Scientist: The target is the lineage-specific thermal regulator protein from Clostridia: MVNILTSKDSFKFRIVELILLAMLKNEDKYGYQISQEVSDLSNGYLCLKEGSMYPVLYKLMEKGYIKSRTEKIGEKRTRVYYHLEDSGREYLKETKSNYINNVKIICKIAEISKDELFSSET

The starting antibody Fv, with chains H: and L: each numbered sequentially, is: VH: DVKLQESGGGSVKLGGSLKLSCVVSGFTFSDYWMSWVRQTPEKRLELVAVINPDGSSTYYPDNVKGRFTISRDNAENTLYLQMSSLKSEDTALYYCARNIDDDPLFQYWGQGTSVTVSS VL: DIQLTQSPASLAVSLGQRATISCRASQSMSEDKDLYIHWYQHKPGQPPKLLIKYIKFLESGVPARFSGSGSGTDFTLNIHPVEEEDTATYYCQHAYGNRATFGGGTKLEIK

Backbone model:
């Protein structure tokens, strides 16, 4: 079953935010590329739809964490690439730290052990 | 290349029925939400119906709900719109459209098939 | 329940100048729902073509001379510089939660 990530749920907004910032950490990427790479990295488990991705990109650009540029890739084709700004890199560190803390708390409450979390049978 | 080709339009009397078809190619049909959108003679665009990838969930605006049925045959790469109890306000050019995702915004459209409802 | 009003209904612009098309929502949208505004180009004899999604994001293959902006109830499509091929009717759309509403259209003509 494909797990569809949606930013329409405010809880999941932060998860989508972390993913987008992380995907742009080392390389500028265009929207479809991000979606496809998330699917590839999760072996198809995670599905990042445009209706979840673009509203989060909008908010990140509004805050100056991401910028975009348009590039020609052929005679009639263009792509919009997204770039993680320096302020966005600092925000990524914060977002990642918050996510790690949240996971630790949830594992404690749900009594999920390290062995369970990293089991090869997951 | 993505292609959407509608068929089945024509003239029909008030209260009549008509079934539209849309044959698709150039993509994995079963992965996509699909919709019917119509353009009225006044050049307004109106969403008519939405269907999810496996056909288990549908949506209709109030003005066609109960009269129109969207369906799909994923093995035949074909989307359908069954229209019944047709009214003059249903006169329009009917487009088959591929949703980008579950929101009804449309990356690809067919050429349309014309439906005229006359008294 | 949201209605979109476009203005002007038609507009004629000289080649190379700027075209500005407005789309106004009938009521204030929540902060997150106002991001779901999109723009289409519809040329006679062709199907509609998605130009801009989520207020300002260009669809792949759309020239950078198209741009979108806005918030709340007021949204704008800008075309600069206008080219001969831009003769078309332009529609705004709000699409959220399996619902879609289109503006009435703005016909752009090039002198």
């Amino acid at each position: 079953m494909v797990n569809i990530l949606t930013s329409k749920d405010s809880f999941k907004f932060r998860i989508v935010e972390l993913i987008l910032l992380a995907m742009l950490k080392n390389e500028d990427k265009y929207g479809y590329q991000i979606s496809q790479e998330v699917s590839d990295l999760s072996n198809g488990y995670l599905c990042l739809k445009e209706g979840s991705m673009y509203p989060v990109l909008y908010k990140l650009m509004e805050k100056g964490y991401i910028k975009s540029r348009t590039e020609k890739i052929g005679e009639k084709r263009t792509r919009v690439y997204y770039h993680l700004e320096d302020s966005g890199r600092e925000y990524l560190k914060e977002t990642k730290s918050n996510y790690i803390n949240n996971v630790k708390i949830i594992c404690k409450i749900a009594e999920i052990s390290k062995d369970e979390l990293f089991s090869s049978e997951t | 290349d993505v292609k959407l080709q509608e068929s089945g339009g024509g003239s029909v009397k008030l209260g009549g029925s008509l079934k539209l078809s849309c044959v698709v190619s150039g993509f994995t049909f079963s992965d996509y939400w699909m919709s019917w959108v119509r353009q009225t003679p006044e050049k307004r665009l109106e969403l008519v119906a939405v269907i999810n990838p496996d056909g288990s969930s549908t949506y209709y605006p109030d003005n066609v709900k109960g009269r129109f049925t969207i369906s799909r045959d994923n093995a035949e790469n074909t989307l359908y719109l069954q229209m019944s109890s047709l009214k003059s306000e249903d006169t329009a050019l009917y487009y088959c459209a591929r949703n980008i995702d579950d929101d009804p915004l449309f990356q690809y459209w067919g050429q349309g098939t014309s439906v005229t409802v006359s008294s | 329940d949201i209605q979109l009003t476009q203005s002007p209904a038609s507009l004629a612009v000289s080649l190379g100048q700027r075209a500005t098309i407005s789309c106004r929502a009938s009521q204030s949208m929540s902060e997150d729902k106002d991001l779901y505004i999109h723009w289409y180009q519809h040329k006679p004899g062709q199907p509609p073509k998605l130009l801009i999604k989520y207020i300002k994001f260009l669809e792949s293959g759309v020239p950078a001379r198209f741009s979108g902006s806005g918030s709340g109830t007021d949204f704008t499509l800008n075309i600069h510089p206008v080219e001969e091929e831009d003769t078309a009717t332009y529609y705004c759309q709000h699409a959220y939660g399996n619902r879609a509403t289109f503006g009435g259209g703005t016909k752009l003509e090039i002198k």

Colleague: All the structures and binding outcomes here are computed, not measured.

Scientist: The first mutant has H:Ile100→Ser, H:Asp102→Glu, L:Asp32→Tyr and L:Lys56→Pro. In CDR-H3, H:Ile100 rests on the target's Glu50, and in CDR-L2, L:Lys56 lies against its Tyr58 and Met61. Neither aspartate makes a lasting contact. True or false: these swaps would cost some binding.

Colleague: False; it gains predicted binding and becomes the running best. The pose shifts, and H:Ser100 hydrogen-bonds to target Glu50. L:Tyr32, in CDR-L1, meets target Asp9, Ser10 and Phe13 and hydrogen-bonds to Arg14. L:Pro56 keeps only Tyr58, and H:Glu102 has no steady partner. The tyrosine's added surface plausibly helps, but no swap is isolated.

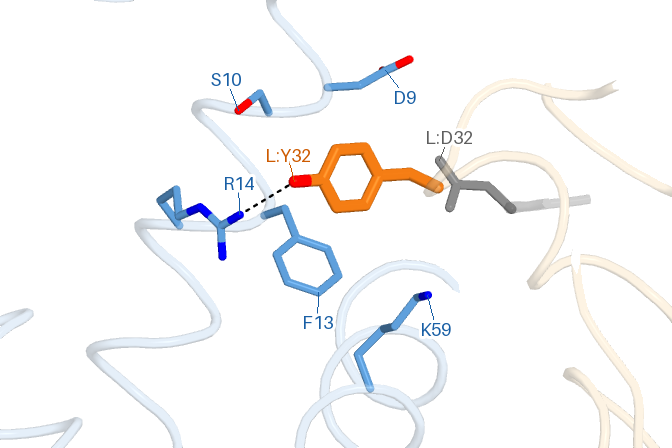
L:Asp32→Tyr, old side chain gray and new orange, with target Asp9, Ser10, Phe13 and Arg14 in blue. In every panel, a dashed line is a polar contact in that particular model; the description keeps to bonds found in a majority of the models.

Scientist: L:Ile55, in CDR-L2, sits against target Tyr58. True or false: the L:Ile55→Val mutant binds less tightly than the running best.

Colleague: False; it is predicted to bind far more tightly, so valine is carried forward too. It still touches Tyr58, while L:Ser30 picks up target Lys8 and Asp9, and L:Glu31 gains a backbone hydrogen bond to Asp9. A few contacts go, including L:Tyr96's bond to Asp9. Perhaps the smaller side chain lets CDR-L1 settle, since its own contact doesn't explain the gain.

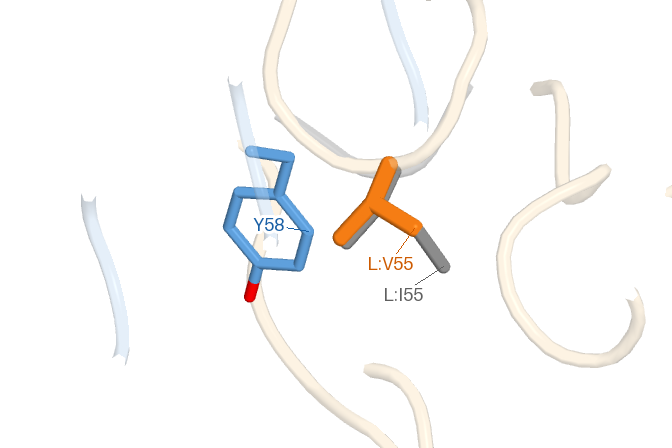
L:Ile55→Val beside target Tyr58.

Scientist: Take L:Met29→Phe, L:Ser30→Met, L:Tyr32→Arg and L:Tyr54→Arg. L:Met29 grazes target Lys8, and L:Ser30 holds Lys8 and Asp9. L:Tyr32 now nestles among target Asp9, Phe13, Glu17, Pro55, Val56 and Lys59, hydrogen-bonding to Glu17. L:Tyr54, in CDR-L2, covers target Glu50, Gly51, Tyr54 and Pro55 and bonds to Gly51's backbone. Weaker or stronger?

Colleague: Much weaker in the prediction, with no reliable pose to read contacts from. Arginines probably replace those fitted rings poorly, though the other swaps may contribute.

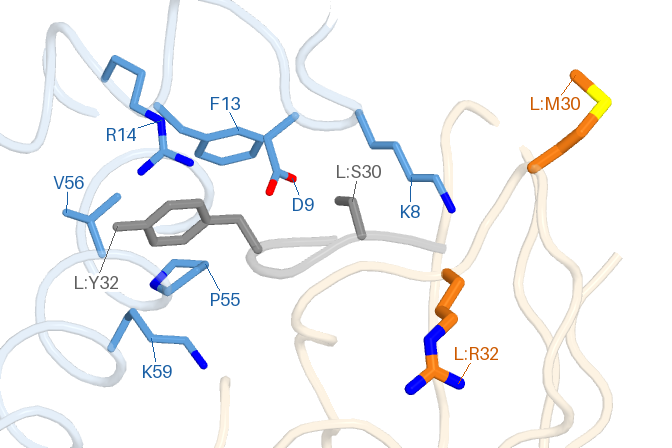
L:Tyr32→Arg and L:Ser30→Met, overlaid on the earlier pose, near target Lys8, Asp9 and Phe13.

Scientist: L:Pro56 leans on target Tyr58. Would you expect L:Pro56→Ile to destabilise the complex?

Colleague: No, predicted stability stays about the same, and the running best keeps proline. Isoleucine also meets Tyr58, and L:Ser71 gains a hydrogen bond to target Glu62. Either nonpolar side chain seems adequate against that ring.

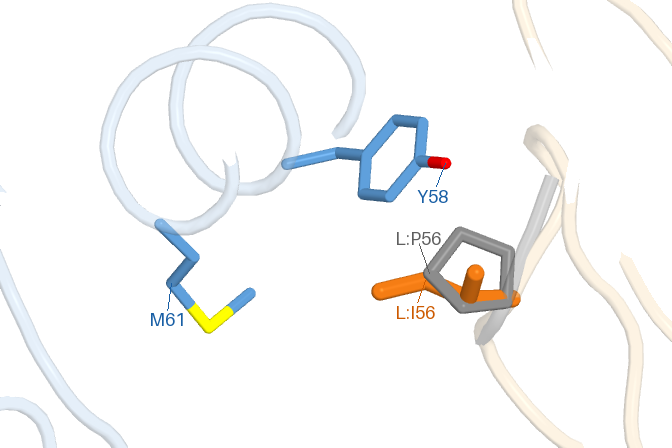
L:Pro56→Ile with target Tyr58 and Met61.

Scientist: Its neighbour L:Phe57 lies on the target's helical Tyr54, Tyr58 and Met61. True or false: L:Phe57→Trp would cost some binding.

Colleague: True, predicted binding drops, so phenylalanine stays. Tryptophan keeps those partners and adds target Leu57, and L:Lys33 gains a salt bridge to Asp9. However, H:Ser100 and L:Ser30 lose their hydrogen bonds. The larger ring may nudge other loops out of place.

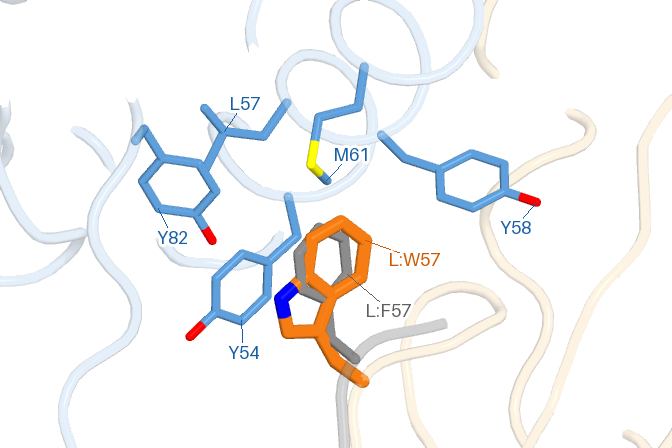
L:Phe57→Trp among target Tyr54, Leu57, Tyr58 and Met61.

Scientist: H:Asp101 sits near target Glu50, another negative charge. True or false: the H:Asp101→His mutant binds less tightly than the running best.

Colleague: True, it is modelled to bind less tightly, and aspartate stays. Histidine only brushes Glu50 and Gly51, and a salt bridge that H:Glu102 makes with target Lys49 in the running best disappears. Removing a repulsion might have been expected to help, and the contacts don't settle why it doesn't.

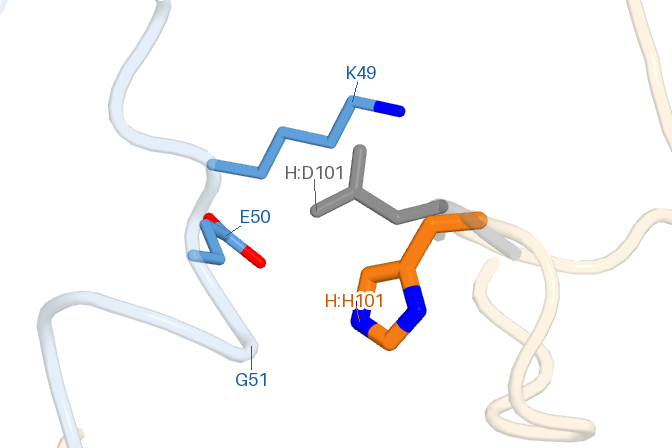
H:Asp101→His beside target Lys49, Glu50 and Gly51.

Scientist: Consider H:Asp103→Tyr, L:Tyr32→Gly, L:Pro56→Phe and L:Phe57→Gly. H:Asp103 skims target Gly51, L:Tyr32 spans Phe13 and Pro55, and the other two press on Tyr58. Weaker or stronger?

Colleague: Far weaker, as computed. The pose moves, H:Tyr103 just reaches target Lys12, and the glycines hardly touch anything. L:Phe56 spreads over target Tyr58, Lys59 and Glu62, which probably cannot compensate for two missing rings.

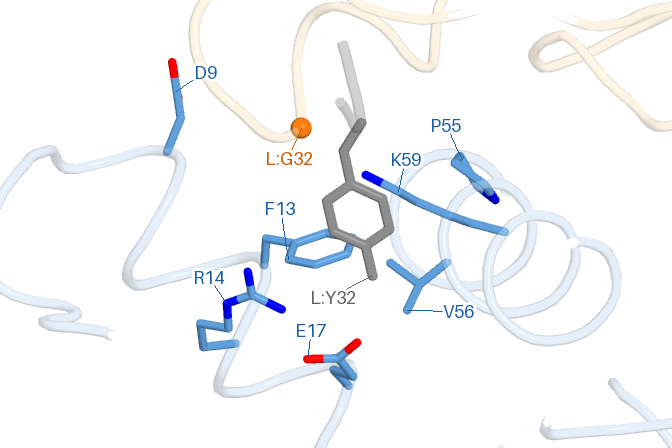
L:Tyr32→Gly with target Phe13, Glu17, Pro55 and Val56.

Scientist: Now H:Asp101→Glu, L:Glu31→Thr, L:Tyr54→Lys and L:Val55→Ile. H:Asp101 is near target Glu50, L:Glu31 forms salt bridges with Arg14 and Lys63, L:Tyr54 covers Gly51, and L:Val55 touches Tyr58. Would you expect a less stable complex?

Colleague: Yes, it is predicted to be greatly destabilised, and no dependable pose emerges. The mutant reverses the helpful valine swap and removes both a ring and a salt-bridging charge; any of these could matter.

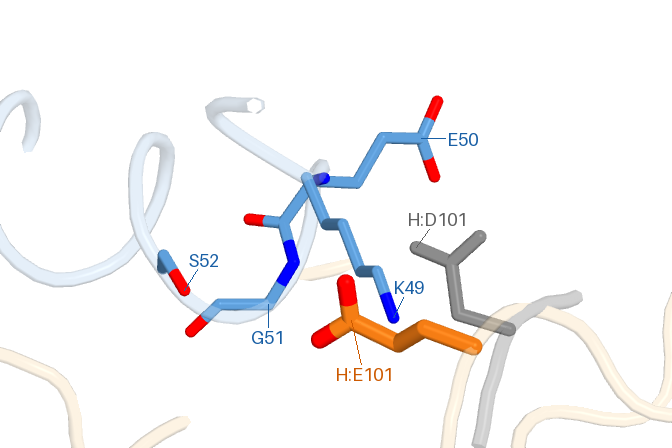
H:Asp101→Glu, overlaid on the earlier pose, near target Lys49, Glu50 and Gly51.

Scientist: What about H:Asp101→Glu, H:Asp103→Leu, L:Ser30→Met and L:Tyr32→Asn? The aspartates lie by target Glu50 and Gly51, while the serine and tyrosine both engage Asp9. True or false: this would cost binding.

Colleague: True, much of the predicted binding is lost, and the binder's placement is uncertain. Asparagine is probably too small for the tyrosine's niche, and methionine lacks serine's hydroxyl, but the effects can't be separated.

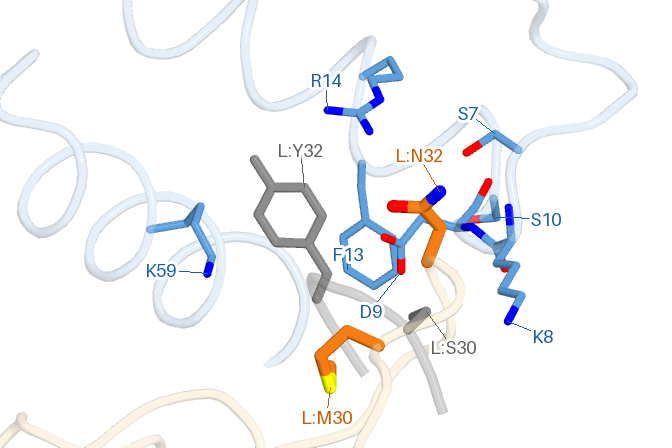
L:Tyr32→Asn and L:Ser30→Met, overlaid on the earlier pose, near target Lys8, Asp9 and Phe13.

Scientist: Another mutant combines L:Ser30→Tyr, L:Tyr32→Phe, L:Val55→Phe and L:Phe57→Leu. The first two residues hydrogen-bond to target Asp9 and Glu17 respectively, and the others contact Tyr58. True or false: it binds less tightly than the running best.

Colleague: True, far less tightly by prediction, without a trustworthy pose. L:Phe32 lacks the hydroxyl for Glu17, and rings replacing the small serine and valine may crowd the interface.

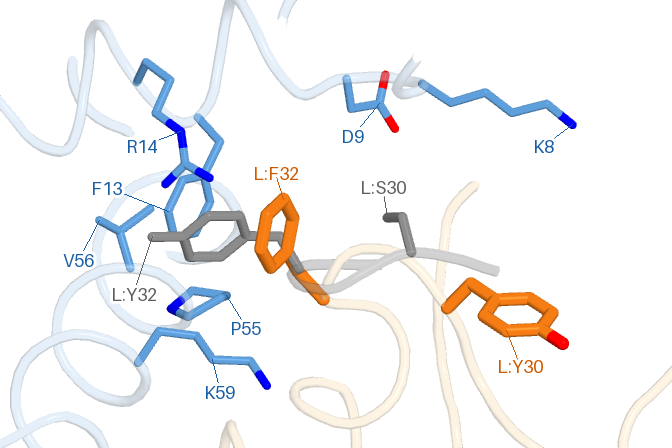
L:Tyr32→Phe and L:Ser30→Tyr with target Lys8, Asp9 and Phe13.

Scientist: Try H:Asp101→Tyr, L:Ser30→Asp, L:Tyr32→Val and L:Tyr54→Trp. The aspartate neighbours target Glu50, and the other three hydrogen-bond to Asp9, Glu17 and Gly51 in turn. Weaker or stronger?

Colleague: Much weaker, as modelled. H:Tyr101 rests on Glu50, but L:Asp30 faces the like-charged Asp9, and L:Val32 reaches only Phe13. L:Trp54 keeps the packing without the Gly51 bond. Repulsion and lost contacts probably add up.

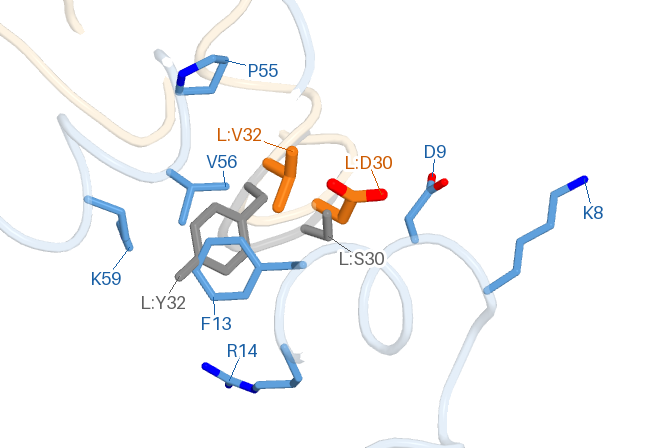
L:Tyr32→Val and L:Ser30→Asp with target Lys8, Asp9 and Phe13.

Scientist: H:Ser100 hydrogen-bonds to target Glu50. Would you expect H:Ser100→Ala to destabilise the complex?

Colleague: No, computed stability is roughly unchanged, and serine remains. Alanine makes no lasting contact, H:Glu102 loses its bridge to target Lys49, and L:Ser71 gains a bond to Glu62. Those CDR-H3 links therefore seem dispensable or easily offset.

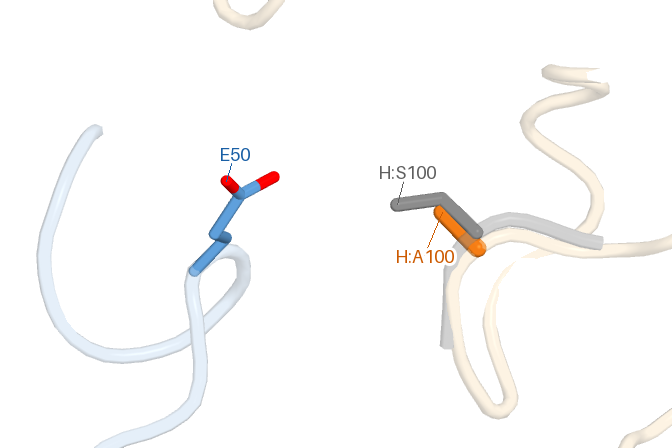
H:Ser100→Ala beside target Glu50.

Scientist: Suppose H:Ser100→Val, L:Ser30→Asp, L:Tyr32→Thr and L:Tyr54→Glu. The old residues hydrogen-bond to target Glu50, Asp9, Glu17 and Gly51 respectively. Weaker or stronger?

Colleague: Predicted binding is far weaker, with no convincing arrangement of the partners. Both rings are gone, and the new acids would probably sit unfavourably near Asp9 and Glu50.

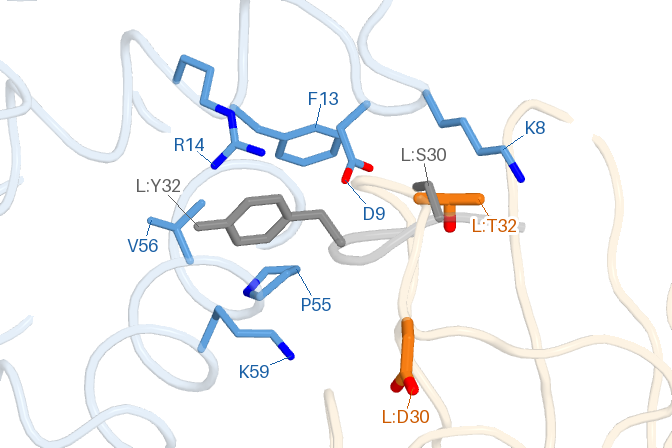
L:Tyr32→Thr and L:Ser30→Asp, overlaid on the earlier pose, near target Lys8, Asp9 and Phe13.

Scientist: Here are H:Asp103→Thr, L:Tyr32→Ser, L:Tyr54→Phe and L:Pro56→Gly. H:Asp103 grazes target Gly51, L:Tyr32 fills the niche by Phe13, L:Tyr54 bonds to Gly51, and L:Pro56 meets Tyr58. True or false: these would cost binding.

Colleague: True, the predicted loss is large. H:Thr103 and L:Gly56 have no steady partners, and L:Ser32 scarcely reaches target Lys59. L:Phe54 packs as before but lacks the hydrogen bond. L:Phe57 gains target Leu57 and Tyr82, while L:Ser30 and L:Glu31 lose their bonds to Asp9. A loosened CDR-L1 is likely part of the cause.

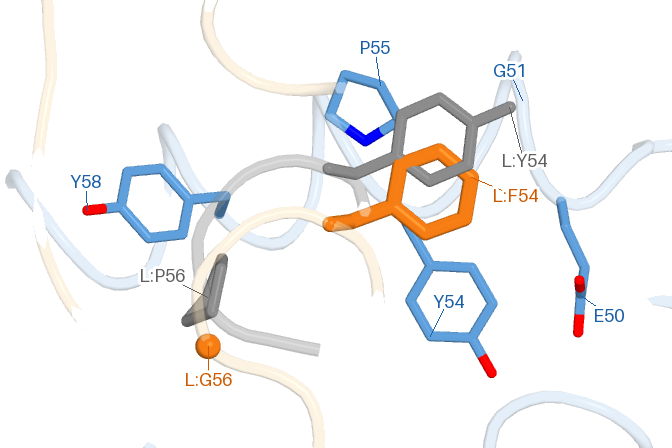
L:Tyr54→Phe and L:Pro56→Gly with target Glu50, Gly51, Tyr54, Pro55 and Tyr58.

Scientist: Which design is best overall?

Colleague: The one with H:Ile100→Ser, H:Asp102→Glu, L:Asp32→Tyr, L:Ile55→Val and L:Lys56→Pro. Its interface is confidently modelled, and its predicted binding is far better than the start's: VH: DVKLQESGGGSVKLGGSLKLSCVVSGFTFSDYWMSWVRQTPEKRLELVAVINPDGSSTYYPDNVKGRFTISRDNAENTLYLQMSSLKSEDTALYYCARNSDEDPLFQYWGQGTSVTVSS VL: DIQLTQSPASLAVSLGQRATISCRASQSMSEYKDLYIHWYQHKPGQPPKLLIKYVPFLESGVPARFSGSGSGTDFTLNIHPVEEEDTATYYCQHAYGNRATFGGGTKLEIK

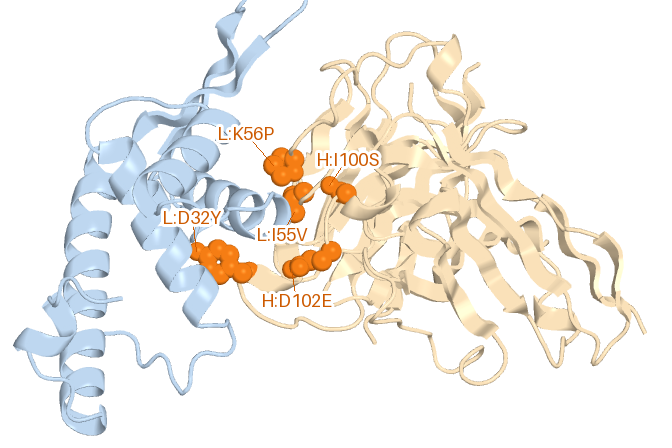
The final complex, target pale blue and binder pale orange, with side chains that differ from the start as orange spheres.

Scientist: So what does this target want from a binder?

Colleague: The predictions favor an interface carried mainly by CDR-L1 and CDR-L2. L:Tyr32 fits between target Phe13 and Pro55 and bonds to Glu17, while L:Tyr54 covers Gly51 and bonds to its backbone. Every mutant replacing either tyrosine fares far worse, though always with other swaps present. Nearby, the small, neutral L:Ser30 suits target Asp9, and the acidic L:Glu31 pairs with Arg14 and Lys63.

Around target Tyr58, they favor L:Val55 over isoleucine and L:Phe57 over tryptophan, whereas L:Pro56 can give way to isoleucine. In CDR-H3, H:Ser100 can become alanine, but H:Asp101 does better than histidine. They argue against extra bulk at L:Val55 or L:Phe57 and, less certainly, against removing the tyrosines or putting acids in place of L:Ser30 and L:Tyr54.